Designing a minibinder against CbiX

A proline sits in the short loop joining a helix to a strand in CbiX, a bacterial cobalamin biosynthesis protein. Around it, the helix offers a largely nonpolar face, while the loop and strand offer hydrogen-bonding partners. A 65-residue helical minibinder is modelled against this site. All structures and binding outcomes here are computed, and none has been measured.

Target sequence: MVWLSRAFLDNEIRQESSMQAILLAAHGSRRAASNDEVRALTTHIAELLGESVPLVDAAFLELAKPSIAEGLESLIQRGATEIQIFPYFLAAGRHVVQDIPAEMAPIIAKYPQVTLRVATHLGANAALPQLIASALQSAP

Starting binder: QPSPEFKIMARNFLYFMEMVKEVMDPKEAKKIIKEAWEYFKETNLKKLSEEEFKYIEERYKEAMQ

Predicted starting complex, target first:
Amino acid sequence: MVWLSRAFLDNEIRQESSMQAILLAAHGSRRAASNDEVRALTTHIAELLGESVPLVDAAFLELAKPSIAEGLESLIQRGATEIQIFPYFLAAGRHVVQDIPAEMAPIIAKYPQVTLRVATHLGANAALPQLIASALQSAP
Amino acid sequence: QPSPEFKIMARNFLYFMEMVKEVMDPKEAKKIIKEAWEYFKETNLKKLSEEEFKYIEERYKEAMQ
């Protein structure tokens, strides 16, 4: 079916109105302070991004709320049409990466009009080596 | 012609299947894709024309090979 090729689908969607959001996906901890640190990070990210990405929330694979599926649903209910899921892991194992797609499956089905994308996890981000190097070099 | 809503739905579902196959071994990828397909059918079957459903079903079958 030529009219349903990937290139064709992408061209026909470019006119849509969108509200972008980020879901920062972390493992979760029984230590509330650790989970609160992740939530505080989303506040700082939202401040940096401003109106271009008005919603930035945290979610957790286990041991804390919301779950990733719950976090996605919450963003969608608040009007997000495009969500980037950012895996907040320094060393994401295969099981962690697989768990995020498993949580996405029911959401993709329930809200097929909402675009969900998974970003490169933090530990594989090309900016991370420079970030660490800069922190060591900037000590007074 | 497919609806604009269908085009978005199809793009998002195809992206999901491709992403899962890229990040997982084949056995786990098929398990997740099958689960997503069952959710998709349960939720969206009545919203789709016969042609639209056939298109996504064929893409699902290709992904499961």

The binder's first helix places N12 beside the proline, target P112, and F16 against the target helix. Its second helix runs along target A102, A105 and A109. Each variant makes one substitution in the current lead, initially the starting binder. Residues belong to the binder unless marked as the target's.

1. N12T honestly looks like a large step backward in predicted binding. The asparagine hydrogen-bonds to target T115 and to the backbone of target P112 and V114. With threonine, no reliable bound arrangement emerges. The shorter, branched side chain probably cannot reproduce the amide's network, so N12 stays.

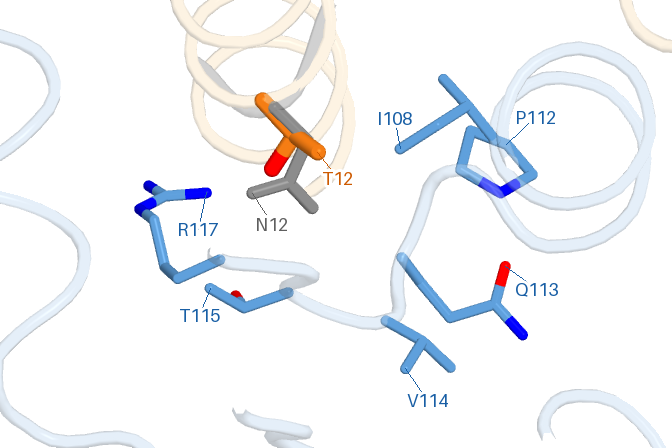
N12T, overlaid on the earlier pose near target P112, V114 and T115, with the old side chain gray, the new one orange and target residues blue. In every panel, a dashed line is a polar contact in that particular model; only those that persist from model to model count as bonds in the text.

2. For F40L, the prediction is weaker binding than the current lead. This second-helix phenylalanine only grazes target A109 and P112, and leucine keeps just the faint touch on A109. A salt bridge from D25 to target R94 also disappears. The ring may fill useful space despite its light contact, and it is retained.

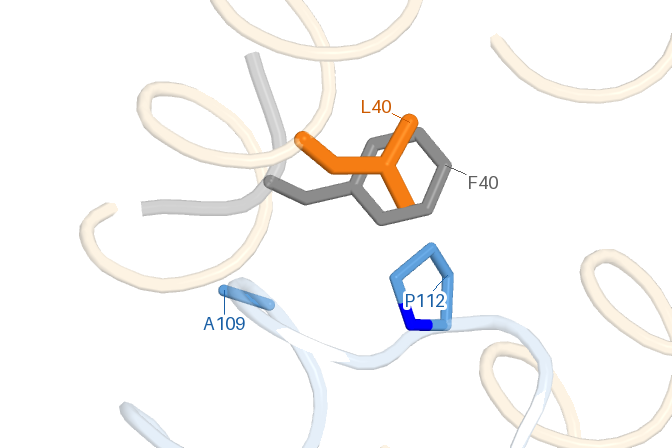
F40L beside target A109 and P112.

3. T43Y is worth a look, because it greatly improves predicted binding. Threonine, in the second helix, rests on target A109, whereas tyrosine also reaches target K110. An aromatic ring can lie along a lysine's hydrocarbon stem, and that added coverage plausibly explains the gain. This variant becomes the current lead.

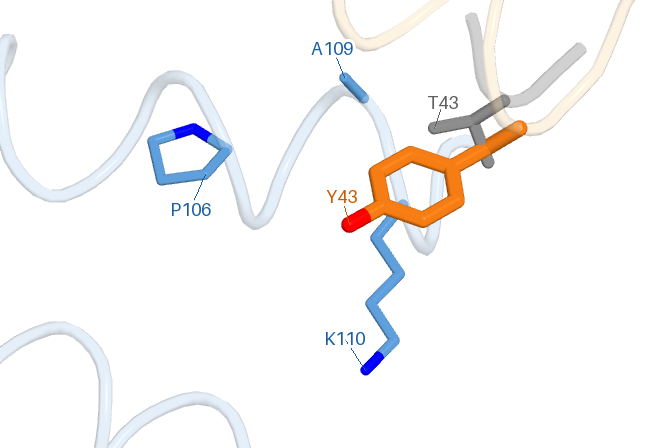
T43Y with target P106, A109 and K110.

4. The M9R variant is a weaker predicted binder than the current lead. Both side chains lie against target P112 from the first helix, but with arginine present, N12 loses its hold on target T115. A bulky charged group may fit poorly beside the proline and disturb its neighbors. Methionine stays.

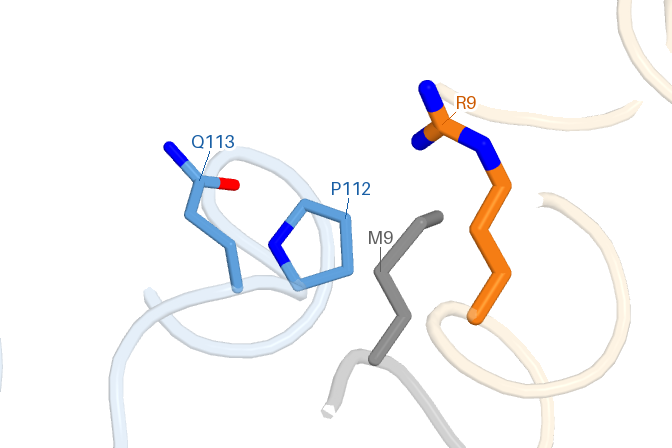
M9R near target P112 and Q113.

5. If N12Y is made, binding is expected to be far poorer. The asparagine's bonds to the target loop and strand give way to a complex that cannot be modelled with confidence. Since both threonine and tyrosine fail here, the position seems to need the amide's particular size and bonding geometry.

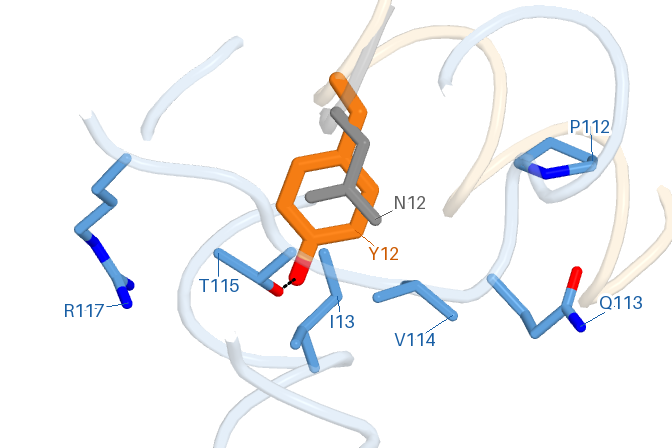
N12Y among target P112, V114, T115 and R117.

6. F40I looks like a step backward in the model. In the current lead, phenylalanine sits firmly on target A109 and P112, but isoleucine reaches only A109. N12 also trades its bonds to target P112 and T115 for bonds to target L116 and R117. The ring may help hold the binder in register, so it stays.

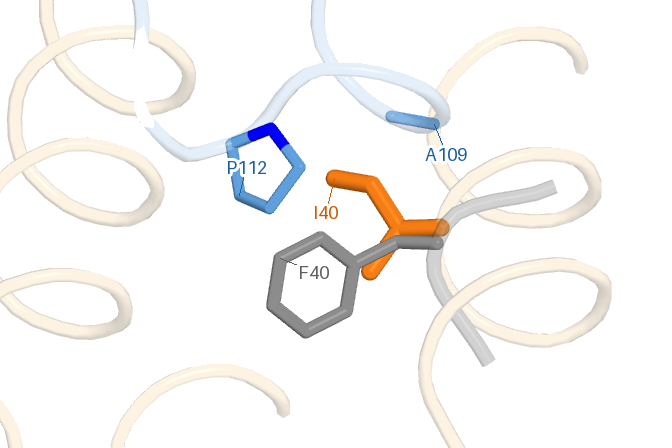
F40I next to target A109 and P112.

7. With I32L, computed binding is stronger. Isoleucine in the second helix meets only target A102, while leucine also covers target P101 and A105, which M24 and A36 respectively stop touching. N12 gains a hydrogen bond to target R117. Branching farther from the backbone probably suits this shallow nonpolar patch, and the substitution joins T43Y in the current lead.

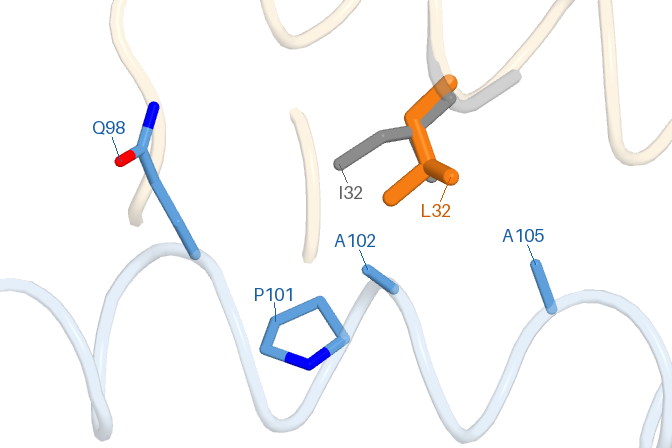
I32L against target P101, A102 and A105.

8. M9R merits a second look on the updated lead, where it severely impairs predicted binding. Arginine again keeps methionine's contact with target P112, but now the binder shifts and K7 comes away from target F8, L9 and I13. Keeping a local contact evidently does not guarantee the same overall fit. The substitution is dropped.

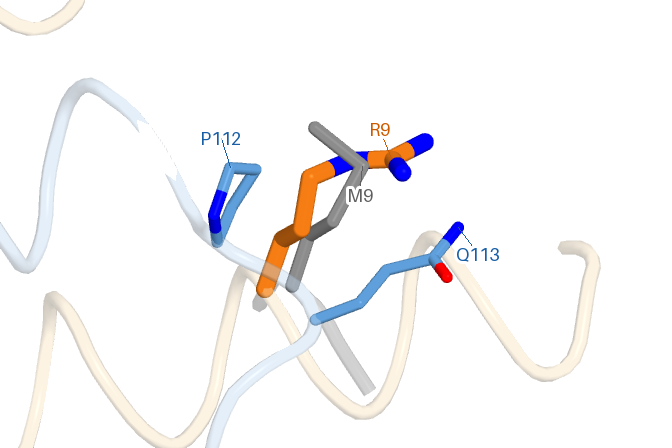
M9R beside target P112 and Q113.

9. The E28D variant is about level with the current lead in predicted binding. Glutamate, early in the second helix, brushes target Q98, and the shorter aspartate hydrogen-bonds to it. Such a bond may merely replace one with water, giving little net benefit. E28 stays.

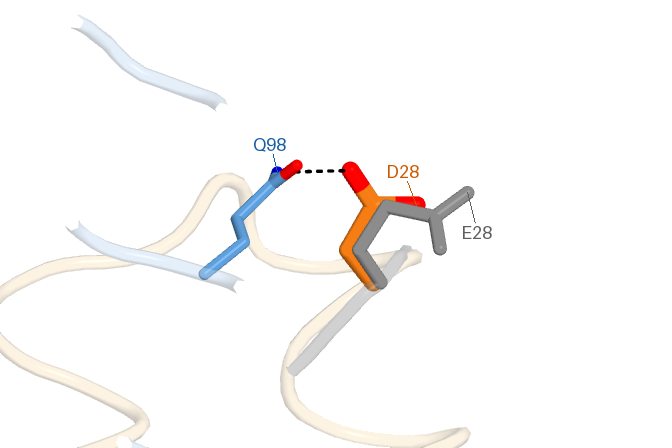
E28D near target Q98.

10. If K7H is made, binding is predicted to be comparable. This first-helix lysine lies against target F8, L9 and I13 and forms a salt bridge with target E12. Histidine touches target L4 instead, and the bridge from E18 to target R6 is lost too. These contacts near the target's N-terminus appear dispensable, and the lead is unchanged.

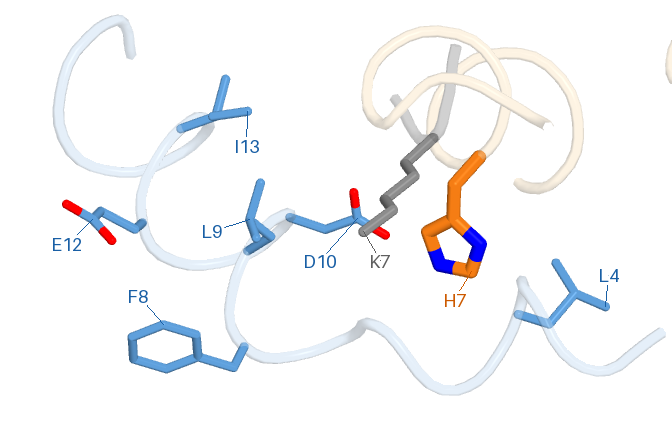
K7H with target L4, F8, L9, E12 and I13.

11. I8V honestly looks like a wash for predicted binding. Isoleucine in the first helix contacts target I13, Q15 and Q113, while the smaller valine keeps only Q113. Again, contacts with the target's N-terminal stretch seem to contribute little. I8 is kept.

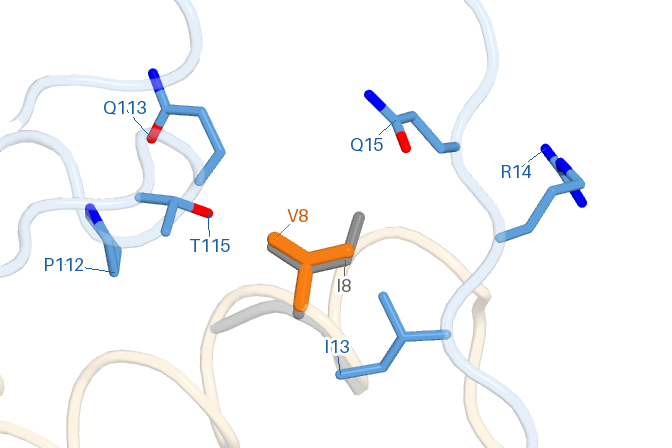
I8V among target I13, Q15 and Q113.

12. For K7E, modelled binding is about as strong as the current lead's. Glutamate gives up lysine's packing and its salt bridge with target E12, finding no stable partner, and E18 again parts from target R6. Tolerating even a charge reversal suggests that position 7 matters little. The lead stands.

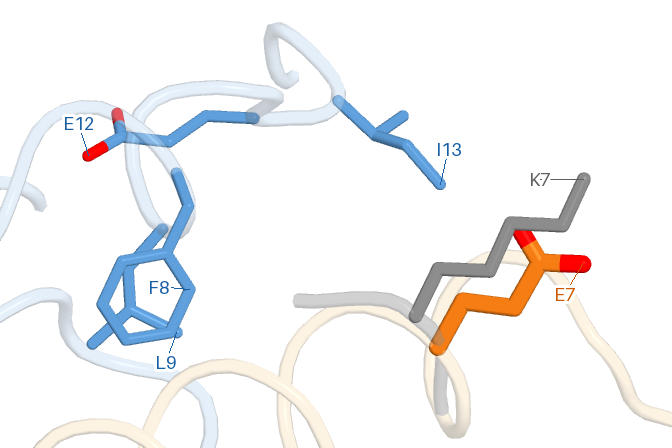
K7E near target F8, L9, E12 and I13.

13. F40V deserves attention, because it sharply weakens predicted binding. Where phenylalanine spans target A109 and P112, valine scarcely reaches A109, and K7 loses packing elsewhere. Leucine, isoleucine and valine all give up the proline, which suggests that the ring's reach is what counts. F40 remains.

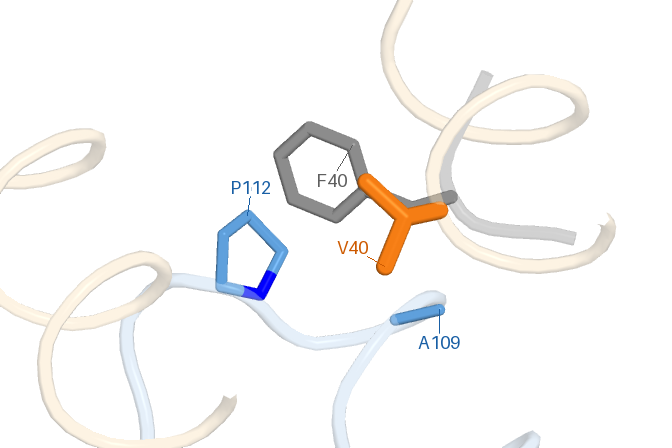
F40V facing target A109 and P112.

14. The M9F variant is a much weaker predicted binder than the current lead. Phenylalanine keeps methionine's contact with target P112 and adds target I108. However, F40 loses target A109 and P112, and the hydrogen bond to target T115 passes from N12 to R11. Like arginine, the ring may crowd a space that suits methionine, which stays.

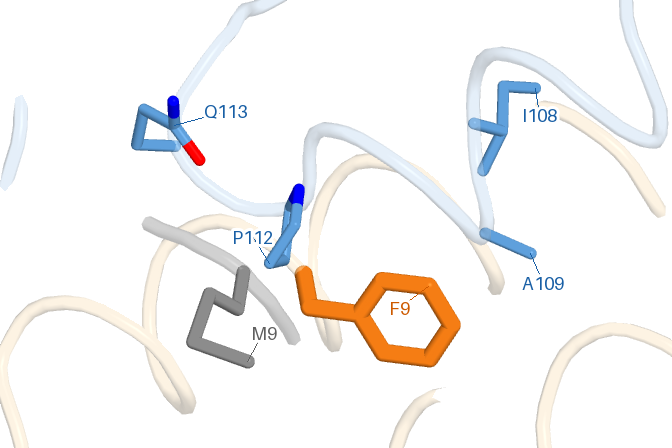
M9F with target I108, A109 and P112.

15. If P2M is made, binding is expected to be similar. Proline in the binder's N-terminal tail rests on target W3, while methionine makes no lasting contact. Elsewhere, R11 and L14 gain contacts as K7 and N12 lose some. The tail seems unimportant, and P2 is kept.

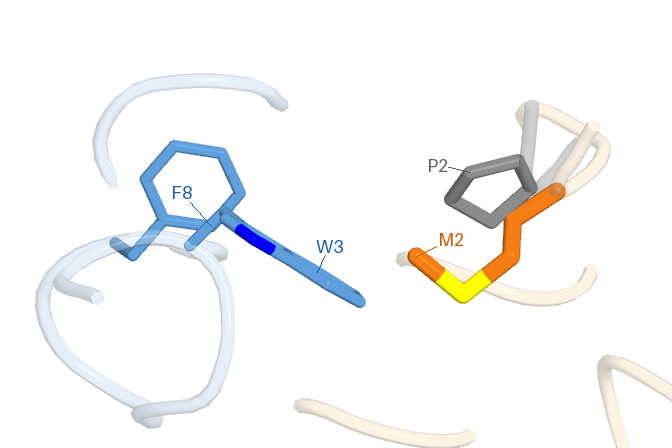
P2M near target W3 and F8.

16. Q1M looks like a draw in the prediction. The terminal glutamine hardly touches target F8, and methionine settles on nothing. A nonpolar side chain probably offers little on a mobile chain end, and the lead is unchanged.

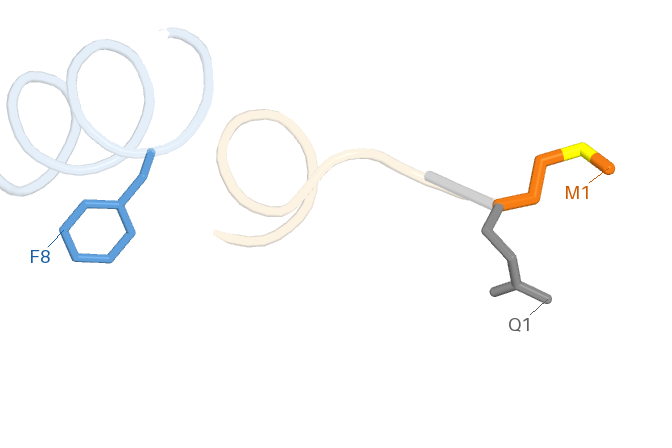
Q1M near target F8.

17. With Y39L, predicted binding is stronger than the current lead's. Tyrosine and leucine both pack from the second helix onto target P106, so the contacts do not explain the gain. Leucine's greater preference for helices is one possibility. The substitution is carried forward.

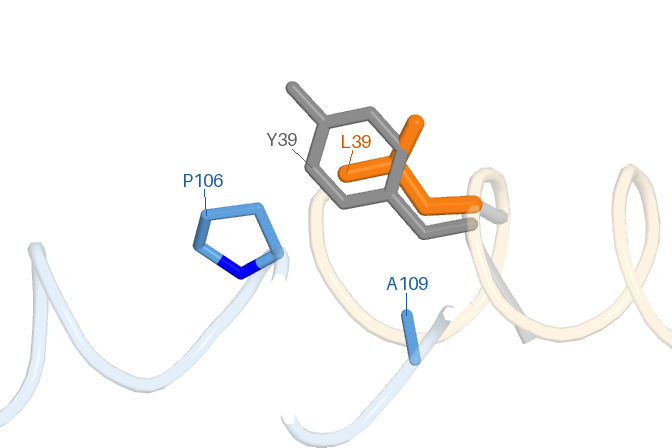
Y39L beside target P106 and A109.

18. Y15F is worth examining, because it leaves predicted binding about where it was. Both rings lie against target R117 from the first helix. Removing the hydroxyl costs a hydrogen bond to the backbone of target V118, and N12 loses its bond to target R117. Neither bond appears essential, and Y15 stays.

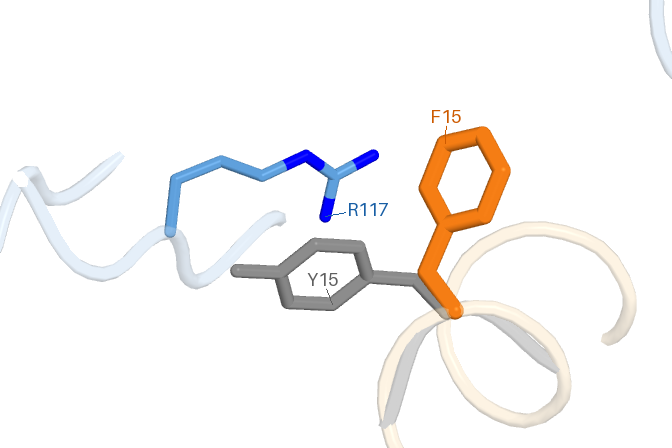
Y15F at target R117, with the old binder overlaid on the new pose.

The best design combines I32L, Y39L and T43Y, all in the second helix. It is predicted to bind far better than the starting binder, with a confidently modelled interface.

Final binder: QPSPEFKIMARNFLYFMEMVKEVMDPKEAKKLIKEAWELFKEYNLKKLSEEEFKYIEERYKEAMQ

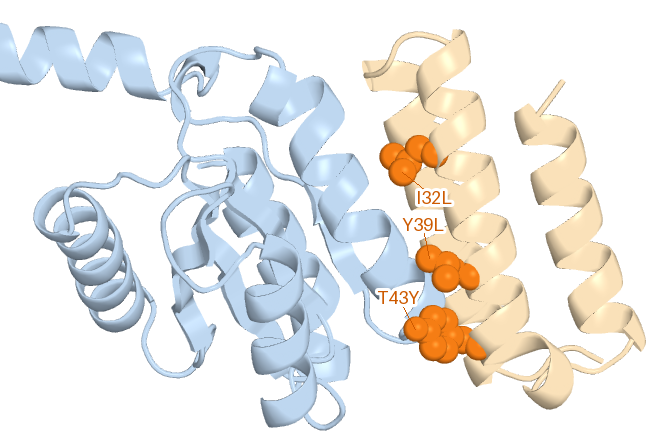
The final complex, with the target pale blue, the binder pale orange and side chains that differ from the start as orange spheres.

The predictions favor a close fit around the target's proline loop. That means asparagine at binder position 12 to bond with target P112, V114 and T115, methionine at 9 against P112, and phenylalanine at 40 spanning target A109 and P112. Along the target helix they favor nonpolar coverage: leucine at 32 over P101, A102 and A105, leucine at 39 on P106, and tyrosine at 43 reaching K110. Binder F16 and M19 also cover this helix, though their contribution is untested. At 15, either tyrosine or phenylalanine serves against target R117.

The models argue against replacing N12, shrinking F40, or putting arginine or phenylalanine at position 9. They show little to gain from the substitutions tried at positions 1, 2, 7 and 8, which face the target's N-terminal stretch, or from an extra hydrogen bond to target Q98.